Interviewer: The target is an Immunity protein 35 domain-containing protein from Hymenobacter, or possibly one domain of it, and the binder is a nanobody.

The target sequence is: MDSLTRVETWLEAGKQIGKSAPVKENGNIVWWSVGVQKWQGIYKLYTDSFIESKPLDYDSDSEEIVEAADFETLSNLVSSKSPFKIEELAPLKGQKIFNPRF

The starting nanobody is: QVQLQESGGGLVQPGGSLRLSCAASGSISKLALLGWYRQDPGKGRELVALITRGGSTDYAGSVKGRFTISRDNAKNTVYLEMSSLKPEDTAVYYCNAGRNMFGRGPGEFWGQGTQVTVSS

Predicted starting complex, target first:
């Protein structure tokens, strides 16, 4: 089973999947969170980011929620709106926080 | 740097109500996730309630229907309204905030805790 088929299977089973990790960007450490779920036939993509060294209200912090009608569109949005590919996402089980609806 | 300070804890009889408040030193409108955790003596912290920047909420099963989390962005304050309190709700309650939704790291902040005791 390839990684894209695994991810699609998780989403069709109703699992929320995501990843949170620091990424080095232009000499800064940027913390990203990416989450995806399928709810009532619609895919939702959540992203946020912040620069570790900057205060909370710094202009570069971001948060976005985007919808997609199909898996291919969702996969492309994950790649365009975050530093991760959709195959890097996994069920959020064992995360410090449980998965709130977004 | 965000500092969190809880208040509103105390001693209450079973069936009673309390409102916990968490005052933040910075704008909570920019925080991705806000929540309440609680800890019994000798145990780890357990999740009680969460509220996202967009207003979605989630609750531990043991408090669902009895507790309500809310936020007031203008006052930079998070609330936990607790009703129908049971002795099992006795714990230290902690406010928690995060600059991102699913992660850990330097964007996570904790308060010092407020004691809630439910006893006759």
């Amino acid at each position: 089973m390839d990684s894209l088929t695994r991810v699609e299977t998780w989403l069709e089973a109703g699992k929320q999947i995501g990843k949170s990790a620091p990424v080095k960007e232009n000499g800064n450490i940027v913390w990203w969170s990416v989450g995806v779920q399928k709810w009532q036939g619609i895919y939702k993509l959540y992203t946020d980011s912040f620069i570790e060294s900057k205060p909370l209200d710094y202009d570069s912090d971001s948060e976005e929620i985007v919808e997609a009608a199909d898996f291919e569109t969702l996969s492309n949005l994950v790649s365009s709106k975050s530093p991760f590919k959709i195959e890097e996402l996994a069920p959020l089980k064992g995360q410090k926080i449980f998965n709130p609806r977004f | 740097q965000v500092q969190l300070q809880e208040s509103g804890g105390g001693l209450v009889q079973p069936g009673g109500s309390l409102r916990l408040s968490c005052a933040a030193s910075g704008s909570i409108s920019k925080l991705a996730l806000l929540g309440w955790y609680r800890q019994d003596p000798g145990k780890g912290r357990e999740l009680v309630a969460l509220i996202t920047r967009g207003g979605s909420t989630d609750y531990a099963g043991s408090v669902k229907g009895r507790f309500t989390i809310s936020r007031d962005n203008a006052k930079n304050t998070v609330y936990l309204e607790m009703s129908s309190l049971k002795p099992e709700d006795t714990a230290v309650y902690y406010c928690n905030a995060g600059r991102n939704m699913f992660g850990r790291g330097p964007g996570e902040f904790w308060g010092q805790g407020t004691q809630v005791t439910v006893s006759s």

What does the site look like?

Designer: It centres on target strands carrying Trp31, Ser33, Tyr46, Asp48 and Phe50, which meet the nanobody's CDR3 loop. CDR1 rests on the target's Leu56, while CDR2 reaches its Glu63 and Phe98. Numbering runs sequentially along each chain, with no antibody scheme. Both the structures and the changes in binding are computed predictions, not measurements.

Interviewer: Take the starting nanobody as the template. Is Leu31 to Gly, in CDR1, a neutral change as far as binding goes?

Designer: No, it's predicted to be highly detrimental. The binder's Leu31 lies against the target's Leu56, and the mutant can't be placed on the target with confidence. Glycine has no side chain, so it probably gives up that hydrophobic contact and loosens the loop. Leucine stays.

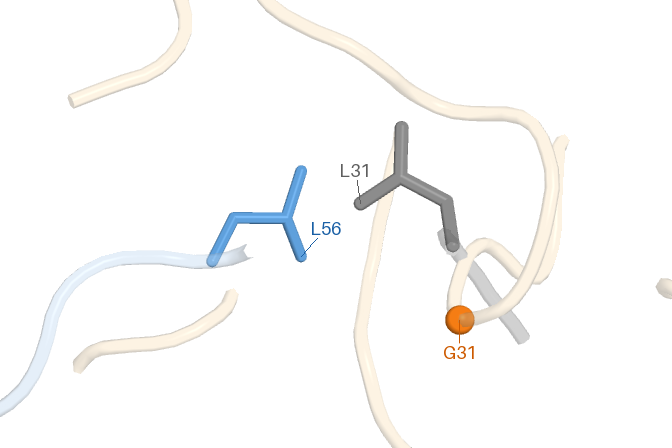
Leu31 to Gly, overlaid on the template's pose near target Leu56, with the old side chain gray, the new residue orange and the target blue. Throughout, dashed lines are the polar contacts of just the one model drawn; the text counts only contacts that most of the models share.

Interviewer: Does Pro106 to Ile, in CDR3, weaken binding?

Designer: Yes, the prediction is that it does, severely. Pro106 nestles against the target's Trp31 and Glu52, and with isoleucine no reliable binding arrangement emerges. Both residues are nonpolar, so I infer that proline's ring shape or its restraint on the backbone matters. The template keeps it.

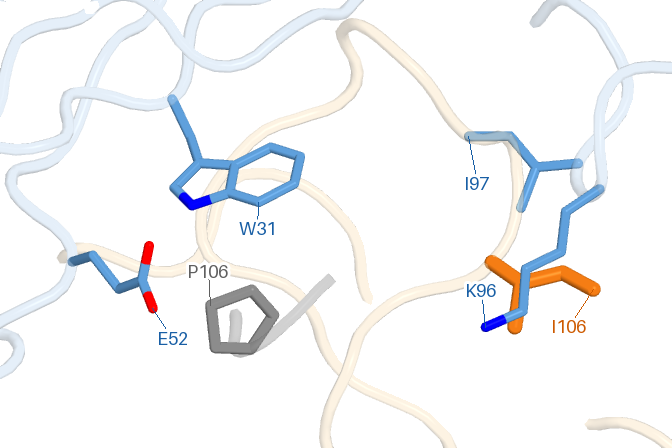
Pro106 to Ile, overlaid on the template's pose, with target Trp31, Glu52, Lys96 and Ile97.

Interviewer: Would the neighbouring Gly105 to Thr mutant bind better or worse than the template?

Designer: Far worse, as modelled, so it's dropped. Gly105 only grazes the target's Trp31, yet the mutant has no convincing position on the target. That faint contact doesn't explain the loss. Perhaps the loop needs a bend that glycine allows and a branched residue resists.

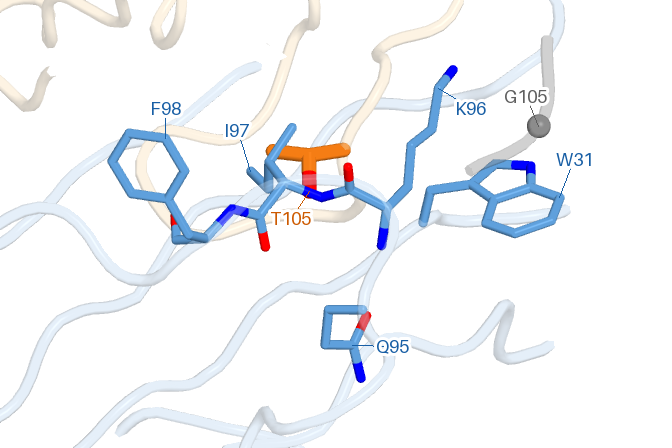
Gly105 to Thr, overlaid on the template's pose, with target Trp31, Gln95, Lys96, Ile97 and Phe98.

Interviewer: Does the Leu50 to Val mutant, in CDR2, bind less well than the template?

Designer: No, it's predicted to bind better. Leu50 leans on the target's Phe98, whereas the shorter valine makes no lasting target contact. Meanwhile, the binder's framework Leu47 gains packing against the target's Ile97. Trimming one side chain may let the neighbouring surface settle closer. This mutant becomes the template.

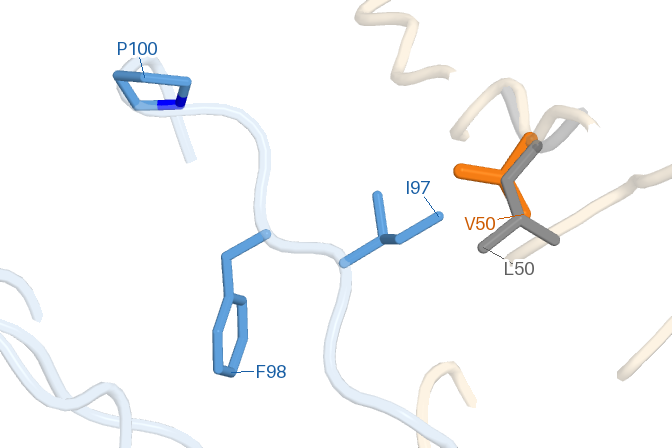
Leu50 to Val, with target Ile97, Phe98 and Pro100.

Interviewer: If we swap in Asn100 to Ile, in CDR3, does the binder hold on any differently?

Designer: Yes, it's expected to lose much of its hold. Asn100 sits against the target's Ser33 and Phe50 and hydrogen-bonds to its Asp48. The mutant yields no trustworthy complex. Isoleucine's side chain can't donate that bond and would put hydrocarbon beside a charged group, a likely reason for the loss. Asparagine stays.

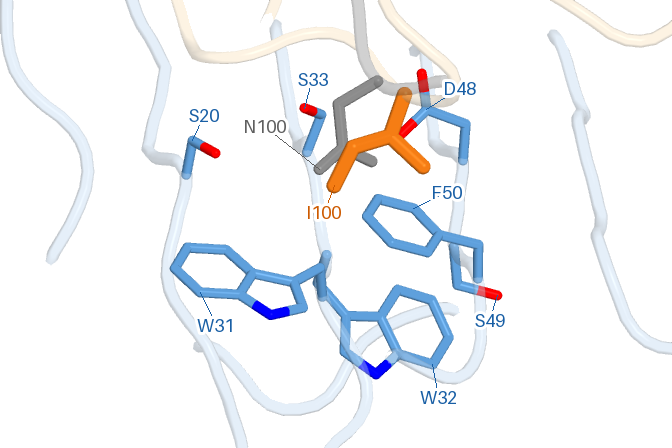
Asn100 to Ile, overlaid on the template's pose, with target residues including Trp31, Ser33, Asp48 and Phe50.

Interviewer: Is Thr52 to Leu, in CDR2, a neutral change?

Designer: No, it's computed to be detrimental, and isn't kept. Thr52 has no consistent target contact here, and leucine merely brushes the target's Asn99 and Phe102. The binder's Met101 gains a contact with that phenylalanine, but CDR3 pays elsewhere: Arg99 loses its bond to the target's Pro55 backbone, and the target's Ser33 loses both packing from Asn100 and a backbone bond from the binder's own Phe102. The extra bulk may disturb how CDR3 sits.

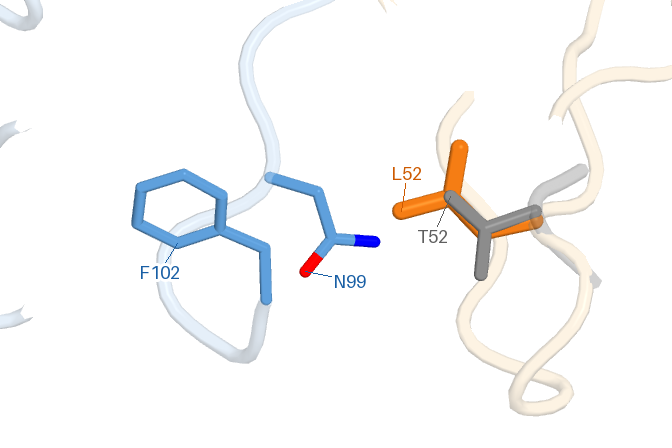
Thr52 to Leu, with target Asn99 and Phe102.

Interviewer: Does Met101 to Gly, in CDR3, weaken binding?

Designer: Yes, predicted binding falls sharply. Glycine retains the backbone hydrogen bond to the target's Asp48 but loses methionine's packing on its Tyr46. The nanobody shifts: its Leu47 leaves the target's Ile97, its Asn100 leaves the target's Phe50, and its Phe102 loses the bond to Ser33 while picking up the target's Gly18 and Lys19. Methionine seems to help seat the loop, and it stays.

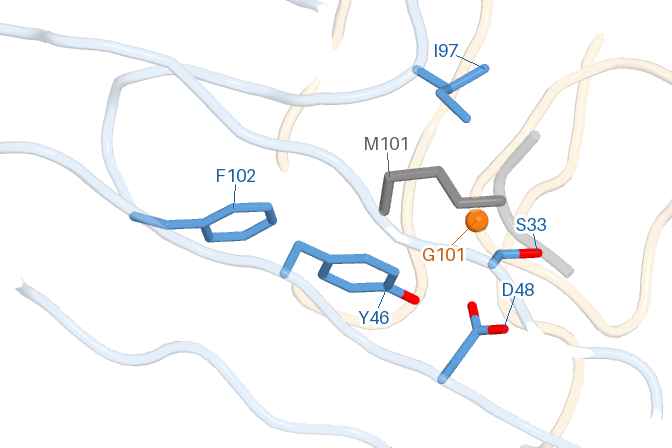
Met101 to Gly, with target Ser33, Tyr46, Asp48, Ile97 and Phe102.

Interviewer: Would Thr57 to Val, in CDR2, bind better or worse than the template?

Designer: Neither; the prediction is about the same. Valine replaces a hydroxyl with a methyl in a similar shape, and neither residue is in regular contact with the target. The template is unchanged.

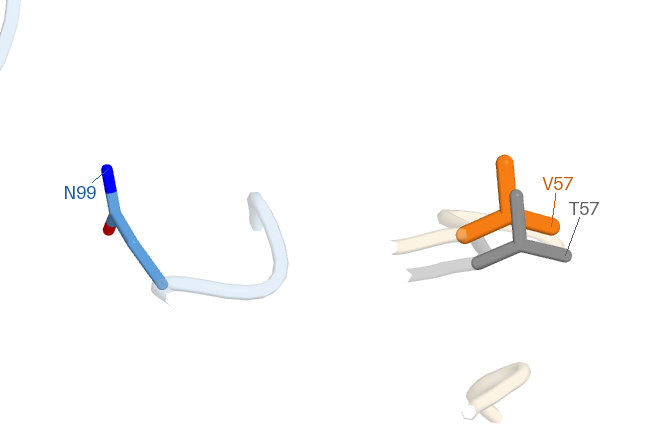
Thr57 to Val, with target Asn99.

Interviewer: Does the Gly54 to Arg mutant, also in CDR2, bind less well?

Designer: No, it binds better in the model. Glycine offers no stable contact, while arginine forms a salt bridge with the target's Glu63 and lies against its Ile65. A long side chain with a positive tip plausibly suits that pairing of nonpolar and acidic residues. In CDR3, Asn100 gains a hydrogen bond to the target's Trp31 backbone and Met101 a backbone bond to its Ser33, though Gly103 loses one to its Ser20. Arg54 joins Val50 in the template.

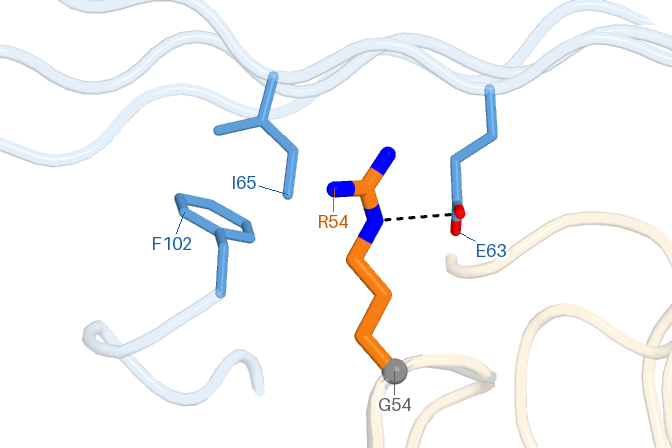
Gly54 to Arg, with target Glu63, Ile65 and Phe102.

Interviewer: If we put Thr52 to Leu into this template, does the binder hold on any differently?

Designer: Yes, its predicted hold weakens. Leucine now reaches the target's Pro100, where threonine has no settled contact, and the binder's Met101 again meets the target's Phe102. But the binder's Asn100 loses its hydrogen bonds to the target's Trp31 and Asp48, along with its packing on Ser33. The added nonpolar contact apparently can't repay that, so threonine stays.

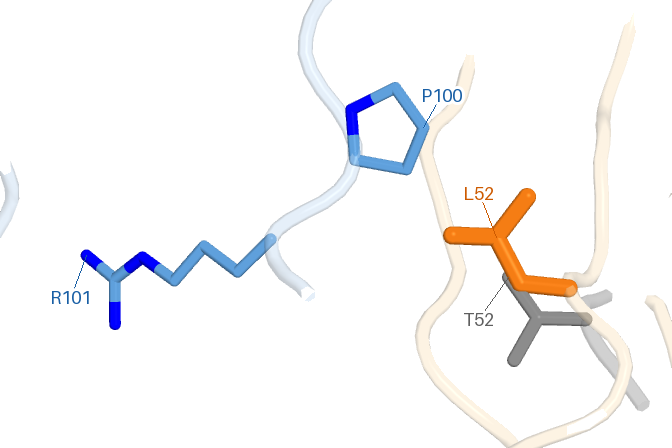
Thr52 to Leu, with target Pro100 and Arg101.

Interviewer: Is Ser27 to Thr, in CDR1, neutral for binding?

Designer: No, it's predicted to be beneficial. Serine only skims the target's Leu56, whereas threonine hydrogen-bonds to its Asp57. Both carry a hydroxyl, and threonine's extra methyl may help orient it. The binder's Arg99 loses its bond to the target's Pro55 backbone, but Thr27 goes into the template.

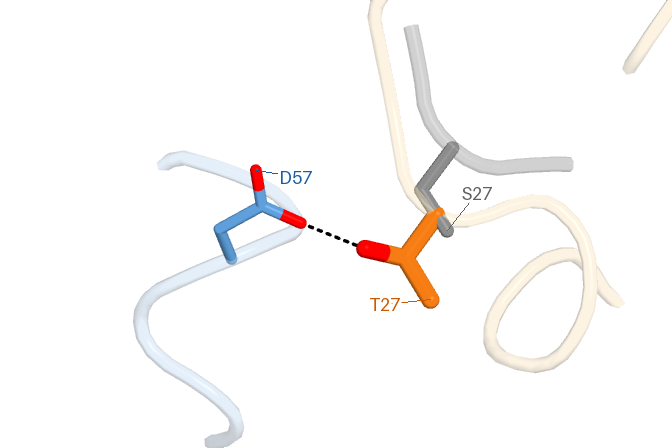
Ser27 to Thr, with target Asp57.

Interviewer: Does changing Arg54 back to Gly weaken binding?

Designer: Yes, it does in the prediction. The salt bridge to the target's Glu63 and the packing on its Ile65 disappear, as does contact between the two chains' Phe102 residues. The binder's Lys30, Ser56 and Phe102 pick up the target's Asp57, Asn99 and Phe98 respectively, seemingly without making up the difference. Arg54 stays.

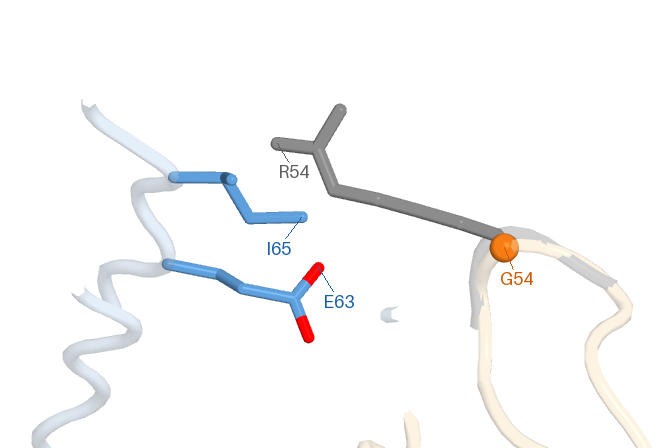
Arg54 to Gly, with target Glu63 and Ile65.

Interviewer: With Thr27 in place, would Thr52 to Leu bind better or worse than the template?

Designer: Worse, as computed. In this template Thr52 rests on the target's Pro100, and leucine trades that for glancing contacts with its Asn99 and Phe102. The binder's Asn100 also parts from the target's Ser33 and Asp48. In each background, leucine costs Asn100 its packing on Ser33, which suggests that a CDR2 mutation can do its harm through CDR3. Threonine is retained.

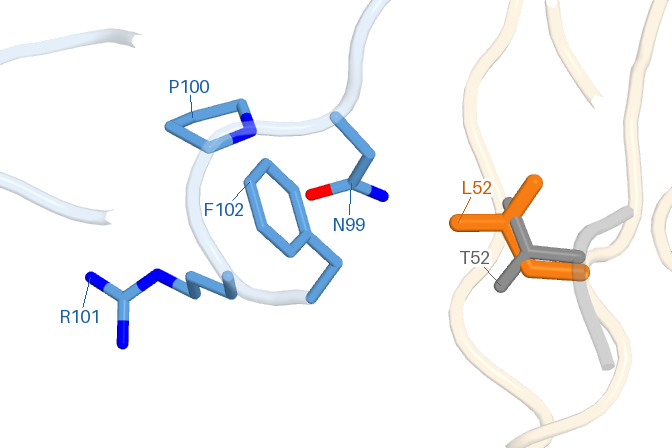
Thr52 to Leu, with target Asn99, Pro100, Arg101 and Phe102.

Interviewer: Does the nanobody bind less well with its own Phe102 changed to Met, in CDR3?

Designer: Yes, far less well, by prediction. The ring fits among the target's Gln16, Ser33, Val34, Gly35, Tyr46, Leu92 and Phe102, and the residue's backbone bonds to Ser33. Methionine contacts only the target's Ser20 and Ser33. The binder's Met101 gains the target's Phe98, but the hydrogen bonds from Asn100 to the target's Asp48 and from Met101 to its Ser33 go. A slender, flexible chain probably can't fill a space suited to a broad ring. Phenylalanine stays.

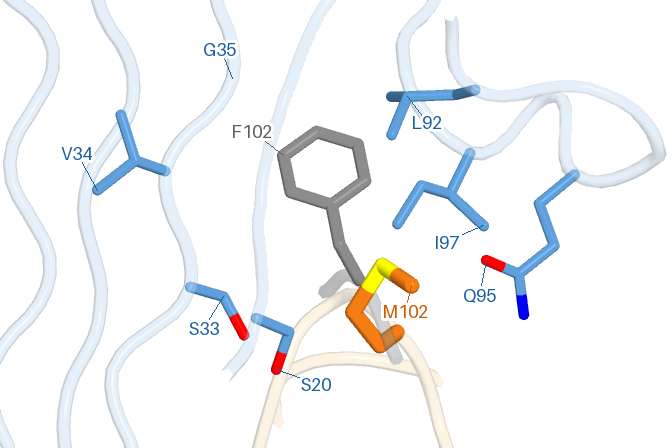
Binder Phe102 to Met, with target residues including Ser20, Ser33, Val34, Gly35 and Leu92.

Interviewer: If we swap in Gly103 to Ile, next along CDR3, does the hold change?

Designer: Yes, the modelled hold is weaker. Glycine hardly meets the target's Ser20, while isoleucine presses on its Trp31. The binder's Tyr37 also gains the target's Lys96, and its Arg99 regains the bond to the target's Pro55. However, its Met101 loses the backbone bond to the target's Ser33, and the two Phe102 residues separate. Bulk here may displace more valuable neighbours, so glycine remains.

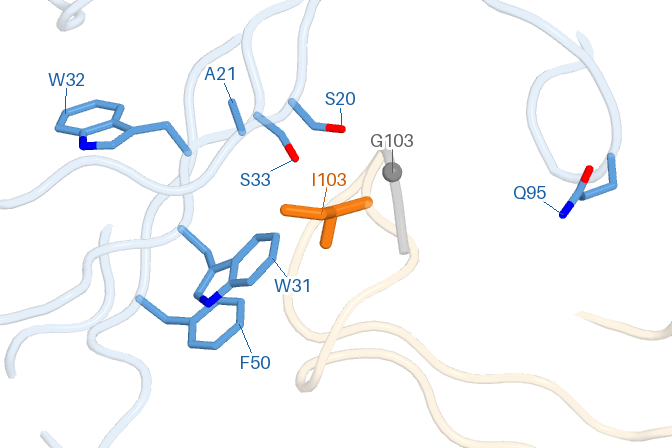
Gly103 to Ile, with target residues including Ser20, Trp31, Ser33 and Phe50.

Interviewer: Is Arg54 to Glu a neutral change?

Designer: No, it's predicted to be strongly detrimental. In place of arginine's salt bridge to the target's Glu63 and contact with its Ile65, there are two negative charges close together. The binder's Phe102 also loses its bond to the target's Ser33 and its contact with the target's Phe102, although Arg99 recovers its bond to the target's Pro55. Glycine only removes an attraction, while glutamate probably adds repulsion, which fits the larger loss. The template keeps arginine.

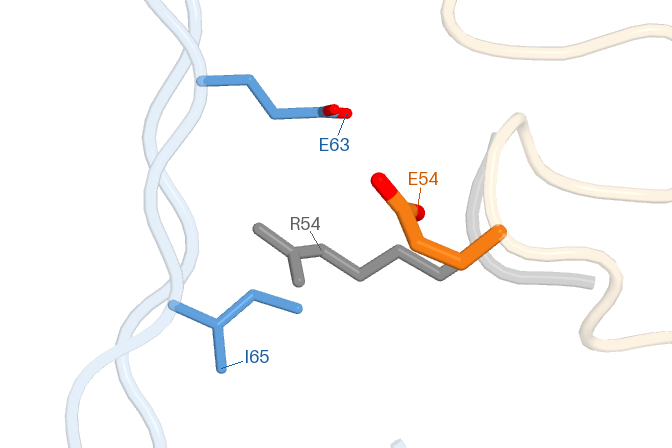
Arg54 to Glu, with target Glu63 and Ile65.

Interviewer: Does Lys30 to Glu, in CDR1, weaken binding?

Designer: Yes, it's expected to. Lysine lies along the target's Leu56 and forms a salt bridge with its Asp59. Glutamate keeps the Leu56 contact and adds the target's Asp57, and the binder's Arg99 again bonds to the target's Pro55, but the salt bridge is gone. This acidic stretch appears to prefer a positive partner. Lysine stays.

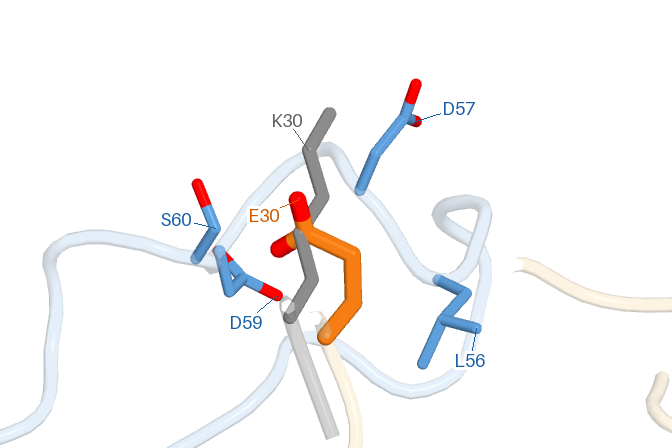
Lys30 to Glu, with target Leu56, Asp57, Asp59 and Ser60.

Interviewer: Would Met101 to Leu, in CDR3, bind better or worse than the template?

Designer: Much worse, according to the prediction, so it's set aside. Leucine still touches the target's Tyr46 but lacks methionine's backbone bonds to its Ser33 and Asp48, and the two Phe102 residues lose contact. Taken with the glycine mutant, this suggests that covering Tyr46 isn't enough: methionine's unbranched reach may let the side chain pack while the backbone stays aligned.

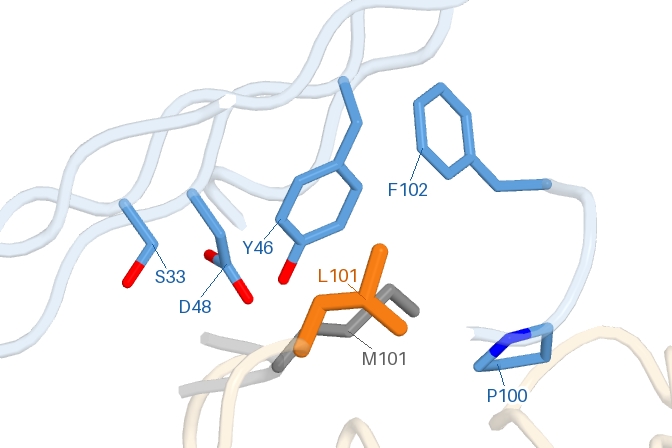
Met101 to Leu, with target Ser33, Tyr46, Asp48, Pro100 and Phe102.

Interviewer: Which design comes out best overall?

Designer: The one carrying Ser27 to Thr, Leu50 to Val and Gly54 to Arg. It's predicted to bind far better than the start, with a confidently modelled interface.

Its sequence is: QVQLQESGGGLVQPGGSLRLSCAASGTISKLALLGWYRQDPGKGRELVAVITRRGSTDYAGSVKGRFTISRDNAKNTVYLEMSSLKPEDTAVYYCNAGRNMFGRGPGEFWGQGTQVTVSS

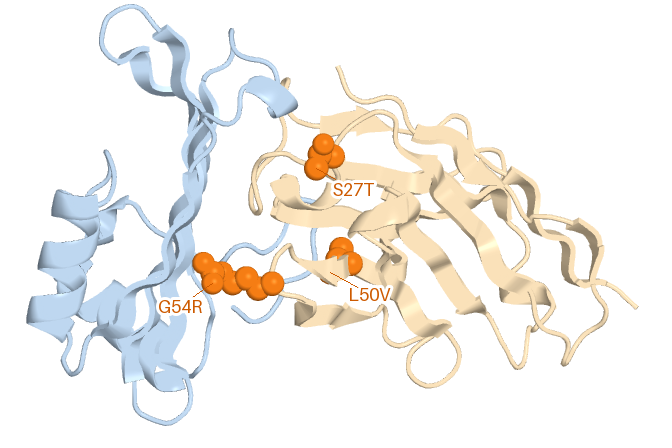
The whole final complex, with the target pale blue, the binder pale orange and the side chains of Thr27, Val50 and Arg54 as orange spheres.

Interviewer: What does this target want from a binder?

Designer: The predictions favor a CDR3 closely fitted to the target's strands: polar Asn100 for hydrogen bonding, unbranched Met101, aromatic Phe102, glycines at 103 and 105, and proline at 106. The binder's Arg99 pairs with the target's Asp61, though no mutant tests it.

Around that core, they favor Leu31 against the target's Leu56, Thr27 bonding to its Asp57, and positive side chains at binder positions 30 and 54, facing its Asp59 and Glu63. In CDR2, the smaller Val50 and Thr52 are preferred to leucine. They argue against negative charges beside those acidic target residues, against stripping side chains from Leu31 or Met101, and against bulk that adds contacts at the expense of CDR3's hydrogen bonds.